Biochemist: The target's only cysteine sits in a strand at the binding site. The protein is the CRISPR-associated endoribonuclease Cas2 from Desulfurobacteriaceae, and its partner is an 89-residue helical minibinder.

Target sequence: MFYVITYDISDDKIRNKLMKLLKNYGRRVQFSCFEVDLTEKELETLKEKIESLIDSSTDKVYIFPVSNYVINDIVKLGIKEKQNESYIL

Starting binder: SKLEEARNRYEKLAMRLAEELVKLEPKAAGVFDVLGRILREPVGIRSTIAMLYGFAWAVYLMAEREGLDPKKLEEFQKEFDRIDEILRS

In silico complex, binder last:
Amino acid sequence: MFYVITYDISDDKIRNKLMKLLKNYGRRVQFSCFEVDLTEKELETLKEKIESLIDSSTDKVYIFPVSNYVINDIVKLGIKEKQNESYIL
Amino acid sequence: SKLEEARNRYEKLAMRLAEELVKLEPKAAGVFDVLGRILREPVGIRSTIAMLYGFAWAVYLMAEREGLDPKKLEEFQKEFDRIDEILRS
């Protein structure tokens, strides 16, 4: 399935690494945007690689399915990760 | 500012593209809900621009698949290019 991936990455080094990663999967369109053609397995692998690369406190990655039926299923990466701190007060 | 002008132009471009897509494929009407969610997302202007661009380009690709008039596709591509020029200026 085709996806459009866009990003807002604060650090230039991380942004360049993400661009190089995405070039393995598709082509750059313009302004921090790639088209990629992925299987569902490839999408899950790519999401894991992106999550390991970006700073989740500042960086945003958005993945748009190019499909009339699933365009509502935008993937957002780089939102705050839940903190694994648990306190019983 | 150039960021506010680009955001405004991408919003208009996204809306126009969504309208053309839905004319060709009424089942894609959910794209209007997605655009609304993007515009309400509590993020900074750079992240908003990234989402609007990614959404508009995804809708462009869907409209192309649905057989949108090549002259209209070319006009939309010119607007993408014009906004990119604003951002680079």

Structural biologist: Every structure and outcome here comes from computation, with nothing measured at the bench. Replacements are always in the binder, and the residues they touch are the target's. Each variant is built on the current lead and compared with it.

Biochemist: Take S47Y with M51P, in helix 3. S47 hydrogen-bonds to target D8 through backbone and side chain, and M51 rests against target Y62.

Structural biologist: Predicted affinity falls. Y47 trades the D8 bonds for contact with target K60, P51 still meets Y62, and binder W57 stops packing against target E35. Proline may distort the helix, though either replacement could be responsible.

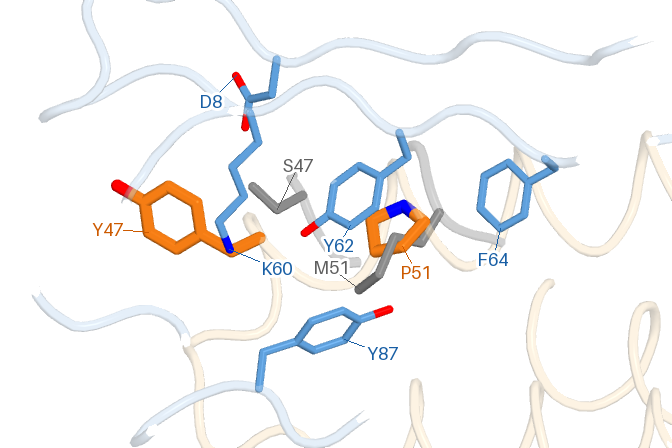
S47Y and M51P, with old side chains gray, new ones orange, and target D8, K60, Y62, F64 and Y87 blue. Throughout, dashed lines are the polar contacts of just the one model drawn; the description keeps to bonds found in a majority of the models.

Biochemist: What about E25N, R37N and R46Y? R37 hydrogen-bonds to the backbone of target N72, while E25 grazes N68 and R46 grazes D8.

Structural biologist: The modelled interface deteriorates sharply. N25 and Y46 keep those faint contacts, but N37 has no stable partner, perhaps because asparagine lacks arginine's reach.

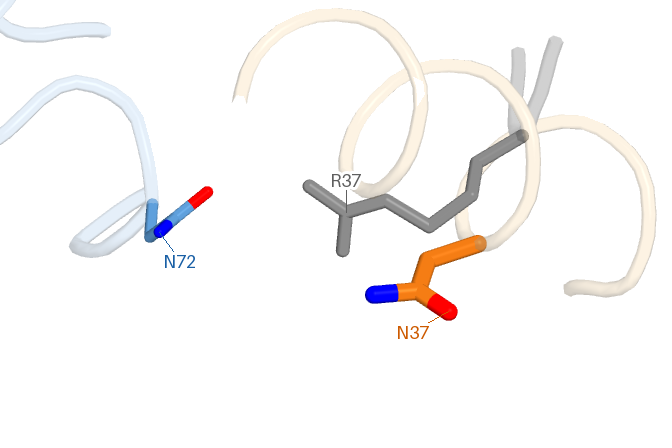
R37N beside target N72.

Biochemist: And S47H, A58E and F80Y? S47 bonds to target D8, A58 sits against V4, and F80 has no lasting contact.

Structural biologist: This variant is predicted to bind far worse, and it cannot be placed reliably on the target. Burying a charged glutamate beside a valine is one plausible cause.

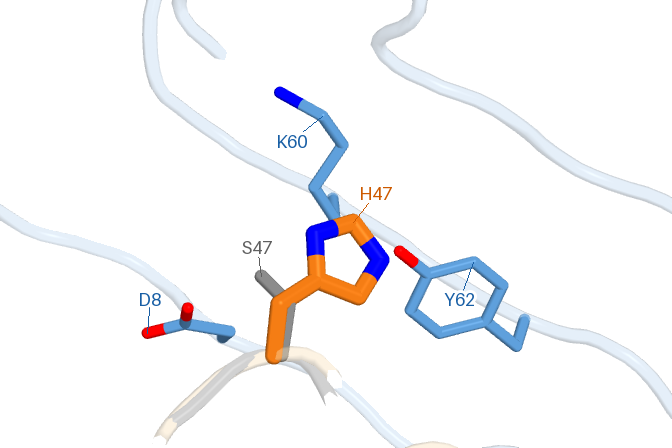
S47H, overlaid on the earlier design's pose, with target D8, K60 and Y62.

Biochemist: E41 forms a salt bridge with target K76, and M51 meets Y62. What do E41Q and M51I do?

Structural biologist: They are predicted to weaken binding. I51 keeps Y62, while Q41 and binder R37 now touch target L89. The salt bridge goes, as do the contacts of binder A28, M62 and E66 with target N68. Losing the charge pair probably contributes.

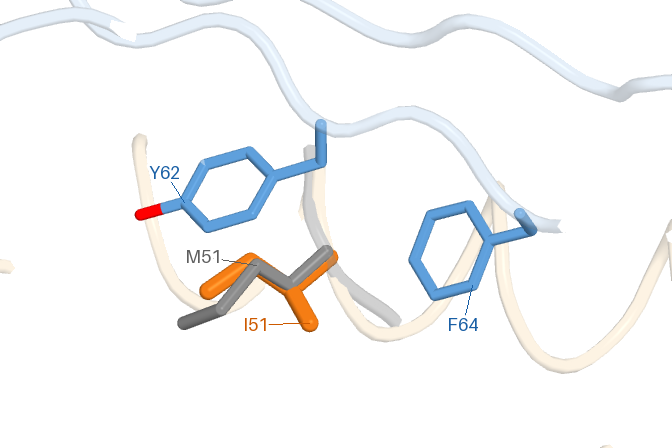
M51I near target Y62 and F64.

Biochemist: Consider Y53E, A58M and R65Q. Y53 lies against target Q30 and C33, A58 against V4, and R65 bonds to the backbone of V66.

Structural biologist: Predicted affinity falls steeply, and no dependable arrangement emerges. Methionine may be too large for alanine's space, but the three effects cannot be separated.

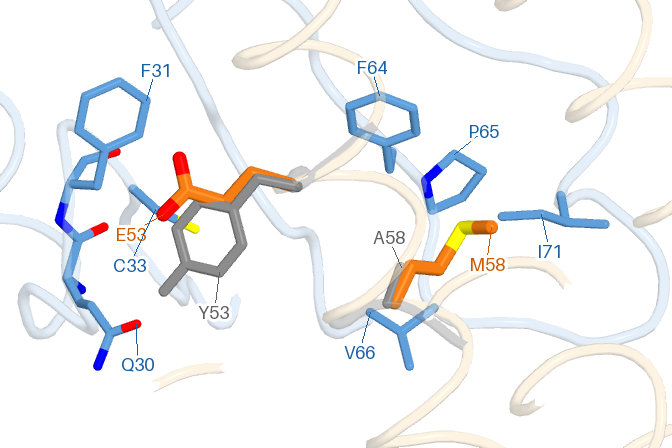
Y53E and A58M on the earlier design's pose, with target residues including Q30, C33, F64 and V66.

Biochemist: How do E25D and S47D fare? E25 brushes target N68, and S47 has its bonds to D8.

Structural biologist: The pair is predicted to weaken binding greatly, leaving the binder's position uncertain. D47 would face another aspartate, so repulsion is a likely factor.

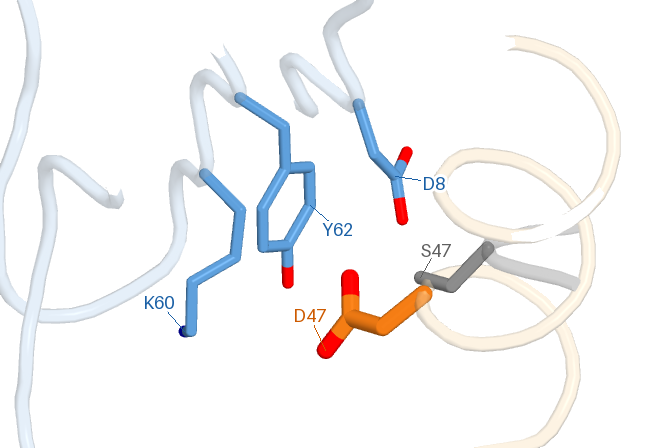
S47D with target D8, K60 and Y62.

Biochemist: Suppose the replacements are R37E, M51E and L87A. R37 bonds to target N72, M51 contacts Y62, and binder L87 has no steady partner.

Structural biologist: The modelled interface deteriorates badly, with no trustworthy placement. Glutamate presumably suits the aromatic surface less than methionine does, and it cannot donate arginine's hydrogen bond.

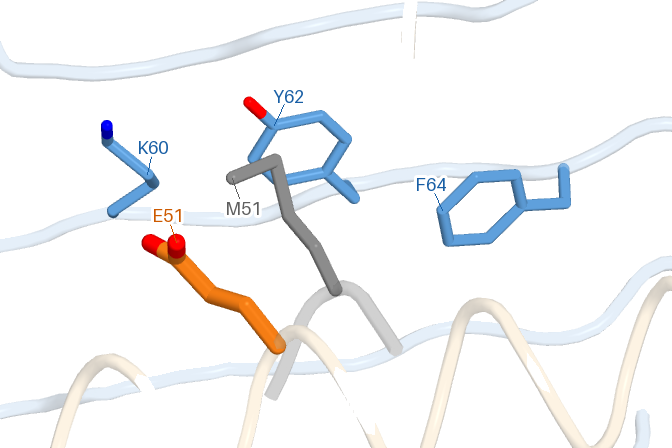
M51E with target K60, Y62 and F64.

Biochemist: What of E25L and V34A? E25 skims target N68, and V34, in helix 2, lies against I71, N72 and I74.

Structural biologist: Predicted affinity rises, and this becomes the current lead. L25 settles against N68, which binder A28 stops packing against, while A34 only grazes N72. Leucine may give the loop a better packing surface, or alanine may ease crowding; neither is tested alone.

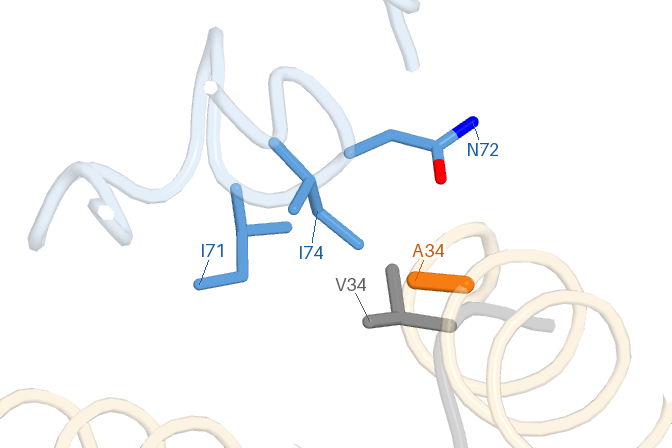
V34A beside target I71, N72 and I74.

Biochemist: On that background, take D33Y, I38V and A58I. D33 brushes target N72, I38 meets I74, and A58 meets V4.

Structural biologist: That variant is predicted to bind much worse and has no reliable docked position. As with glutamate and methionine, a larger residue at 58 may not fit.

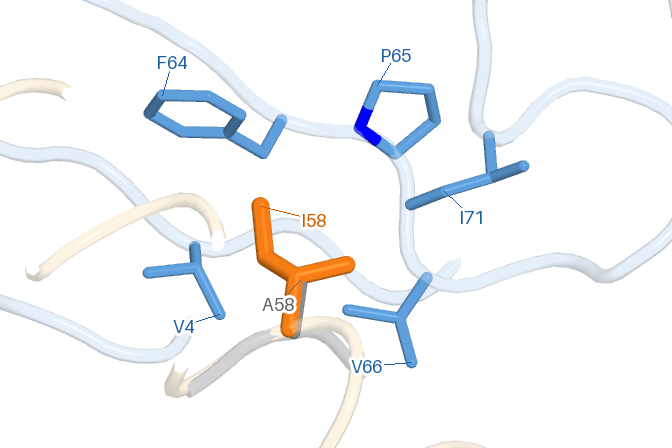
A58I, superimposed on the earlier design's pose, with target V4, F64, P65, V66 and I71.

Biochemist: What about Y53Q, W57R and E64R? In the current lead, Y53 touches target Q30 and C33 and hydrogen-bonds to Q30. W57 covers V4, V29 and E35 and hydrogen-bonds to E35. E64 has no stable contact.

Structural biologist: The modelled interface improves, so all three join the current lead. Q53 lies against target T6 and C33. R57 runs along V4, V29 and C33 and forms a salt bridge with E35, while R64 stays free. Binder D84 gains a bond to the backbone of target F31, and binder R65 switches its bond from V66 to N68. Binder F55 and A58 lose their packing against F64 and V4, respectively. Arginine plausibly suits this patch by offering both a greasy stem and a positive tip, though its share is not isolated.

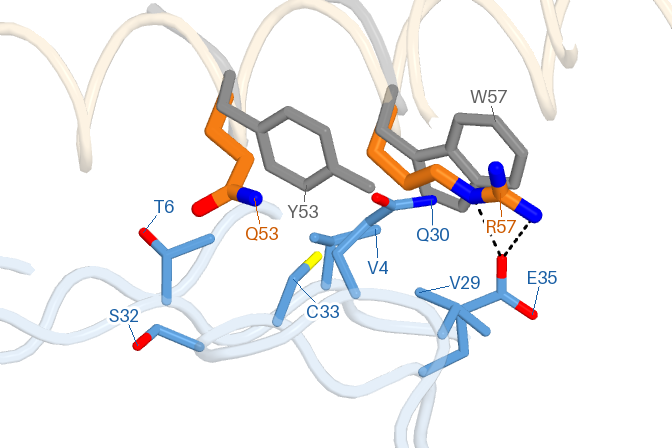
W57R and Y53Q among target residues including V4, T6, V29, C33 and E35.

Biochemist: And L25M, M51H and D81S? L25 now contacts target N68 and Y69, M51 contacts Y62, and D81 grazes Q30.

Structural biologist: Predicted affinity falls a long way. M25 keeps only N68, H51 touches Y62 and F64, and S81 has no steady partner. Binder Y10 and Q53 gain bonds to target Q30, but binder V31 loses I71 and R65 loses N68. Histidine may be too polar for that aromatic patch.

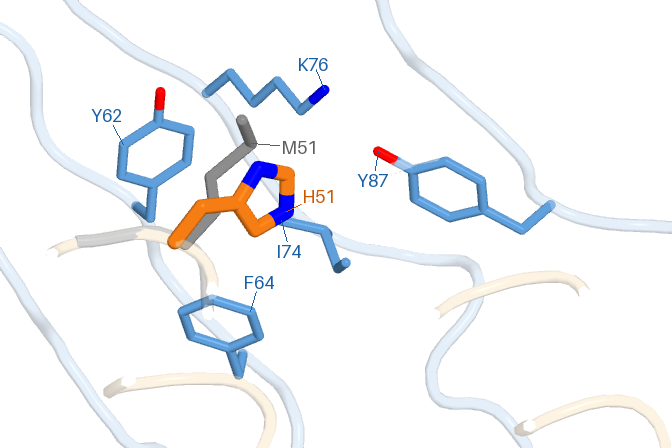
M51H with target Y62, F64, I74, K76 and Y87.

Biochemist: P42, in a loop, has no lasting contact, and R65 bonds to target N68. What happens with P42K and R65K?

Structural biologist: Predicted affinity is about level, so the current lead stays. Neither lysine engages the target, but binder F55 picks up F64 and M62 picks up N68, possibly offsetting the lost bond.

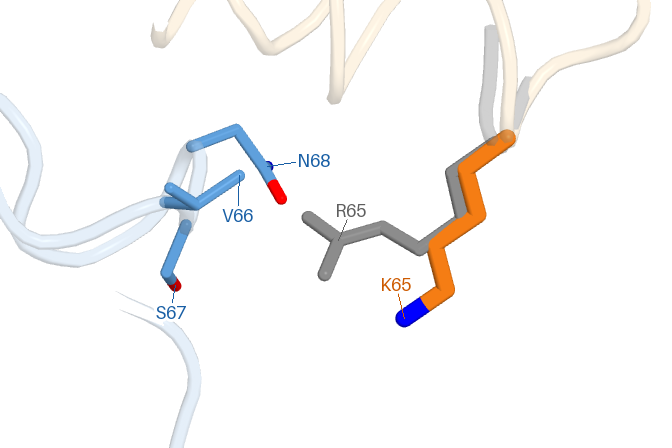
R65K near target V66, S67 and N68.

Biochemist: And P42K with G44S, where neither original loop residue holds the target?

Structural biologist: The modelled interface is essentially unchanged. K42 remains free and S44 merely brushes target D8, probably too lightly to matter.

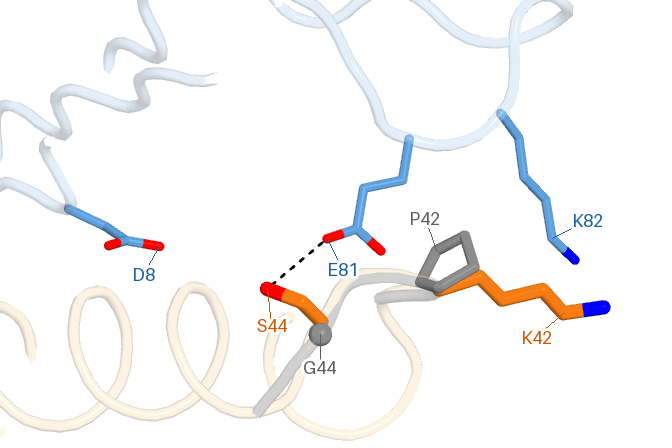
G44S and P42K with target D8, E81 and K82.

Biochemist: What if P42K accompanies Q77E? P42 is unengaged, and Q77, in helix 4, skims target Q30.

Structural biologist: It is predicted to bind about equally well. Neither new residue has a stable contact. Binder Y10 and Q53 gain bonds to Q30 while R65 loses its bond to N68, which may be an even trade.

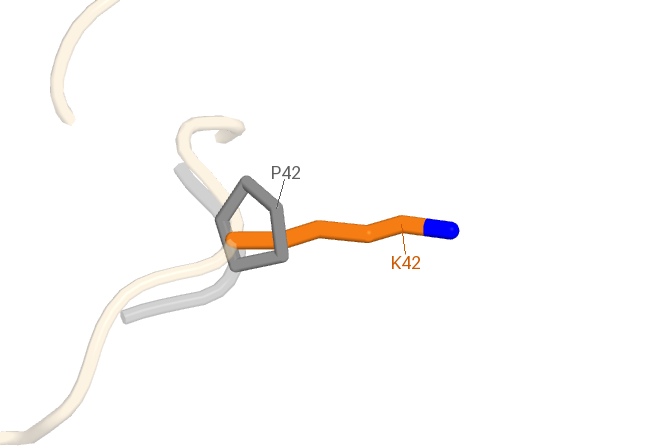
P42K, with no target residue near enough to draw.

Biochemist: Consider K27F and G54V. K27 leans on target Y69, and G54, in helix 3, lightly touches V4, T6 and F64.

Structural biologist: Together they are predicted to weaken binding severely, and no convincing complex forms. Glycine probably lets the helix lie close to the sheet, where valine would wedge them apart, though K27F may contribute.

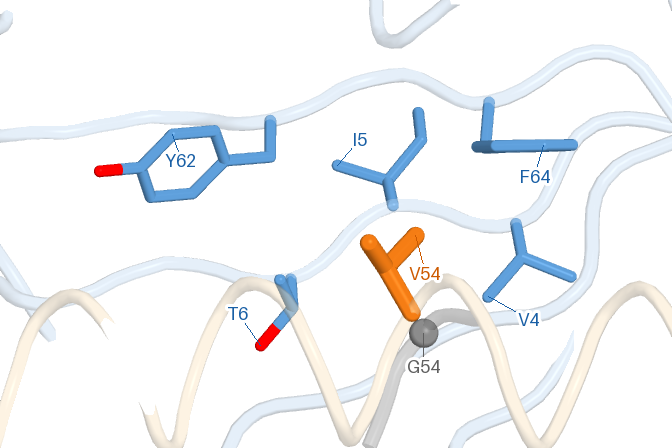
G54V with target V4, I5, T6, Y62 and F64.

Biochemist: How about A28T, R37L and A50T? A28 grazes target N68, and R37 has no steady contact in the current lead. A50 touches Y62 and bonds through its backbone to T6.

Structural biologist: Predicted affinity hardly moves. T28 brushes N68 and Y69, L37 reaches target Y87, and T50 keeps alanine's contacts while adding packing against T6 and Y7. Binder S47 gives up its D8 bonds and meets K60, so gains and losses may cancel.

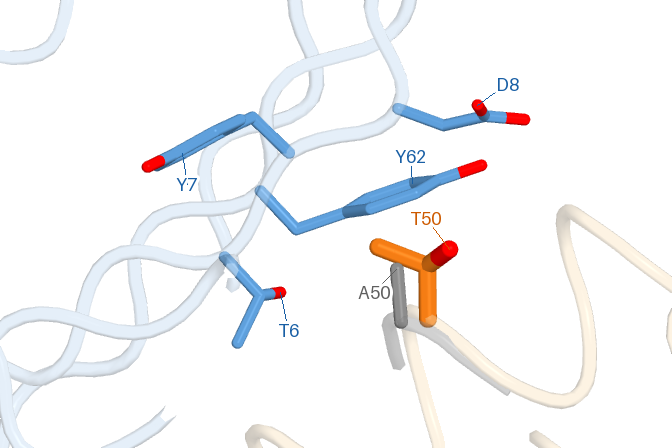
A50T with target T6, Y7, D8 and Y62.

Biochemist: And A34E with D84A? A34 skims target I71, while D84 lies against Q30 and F31 and bonds to the F31 backbone.

Structural biologist: The modelled interface holds roughly steady. E34 reaches target I74, and A84 only grazes Q30. Either the new contact compensates, or D84 contributes little.

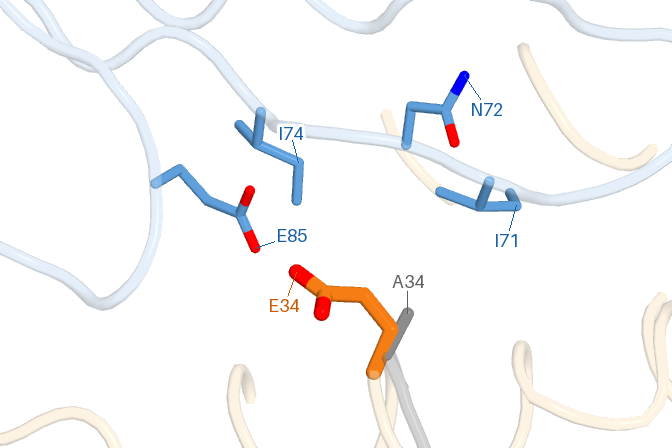
A34E near target I71, N72, I74 and E85.

Biochemist: Take E66K, F80Y and D81Y. E66 just touches target N68, and the other two just touch Q30.

Structural biologist: This variant is predicted to bind worse. Y80 gains packing and a backbone bond with Q30, while K66 grazes N68 and Y81 grazes V29 and Q30. Binder Y10 also bonds to Q30, and R65 loses N68. These contacts do not clearly explain the decline.

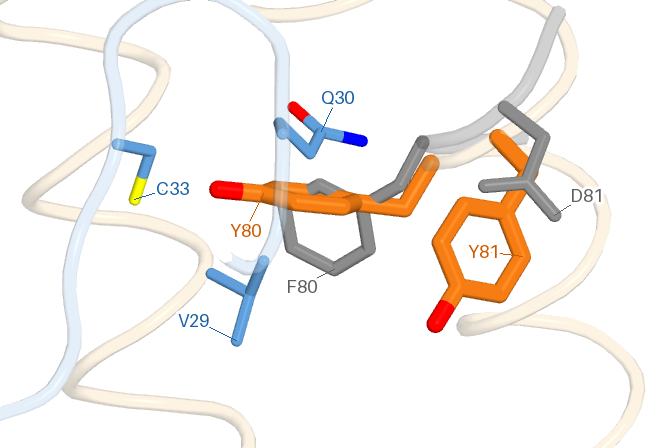
F80Y and D81Y with target V29, Q30 and C33.

Biochemist: What do S47P and L61F do? S47 bonds to target D8 and touches Y62, and L61 sits against F2, E35 and V66.

Structural biologist: Predicted affinity falls sharply. P47 only brushes Y62, and F61 keeps F2 and V66 but loses E35. Binder Q53 and F80 gain packing with Q30, and A58 with I71. Proline lacks serine's hydrogen-bond donors, and phenylalanine's bulk may shift the helix; either could matter.

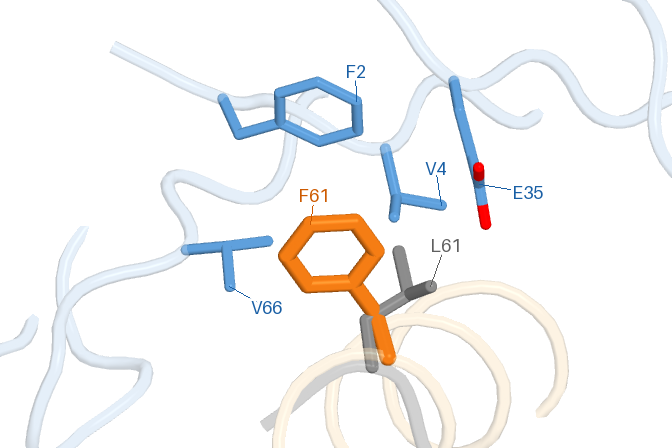
L61F with target F2, V4, E35 and V66.

Biochemist: Which design comes out best overall?

Structural biologist: The one carrying E25L, V34A, Y53Q, W57R and E64R. It is predicted to bind better than the start, and its interface is modelled with confidence.

Final binder: SKLEEARNRYEKLAMRLAEELVKLLPKAAGVFDALGRILREPVGIRSTIAMLQGFARAVYLMARREGLDPKKLEEFQKEFDRIDEILRS

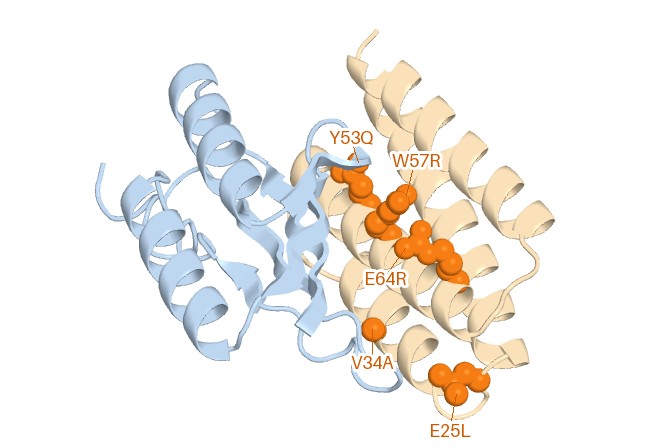
The whole final complex, with the target pale blue, the binder pale orange, and side chains that differ from the start as orange spheres.

Biochemist: So what does this target want from a binder?

Structural biologist: The predictions favor a helix lying close along the target's strands, although replacements came in groups, so individual preferences are inferences. Helix 3 carries most of the interface. It offers hydrophobic side chains: M51 for target Y62, F55 and M62 for I71, and L61 for F2 and V66. Binder Q53 and R57 meet target C33, with the arginine paired to E35, while S47 and the backbone of A50 bond to target D8 and T6. Around that helix, the favored design sets L25 against target N68 and Y69, and an acidic E41 opposite K76.

The predictions also favor keeping binder positions 47, 54 and 58 small. Every variant replacing one of them does worse, although S47 can lose its D8 bonds without a net cost. Avoid bulk at those positions, an acid facing target D8, and proline or polar residues at 51. Binder positions 42 and 44 appear tolerant, and extra contacts with target Q30 are no sure route to higher predicted affinity.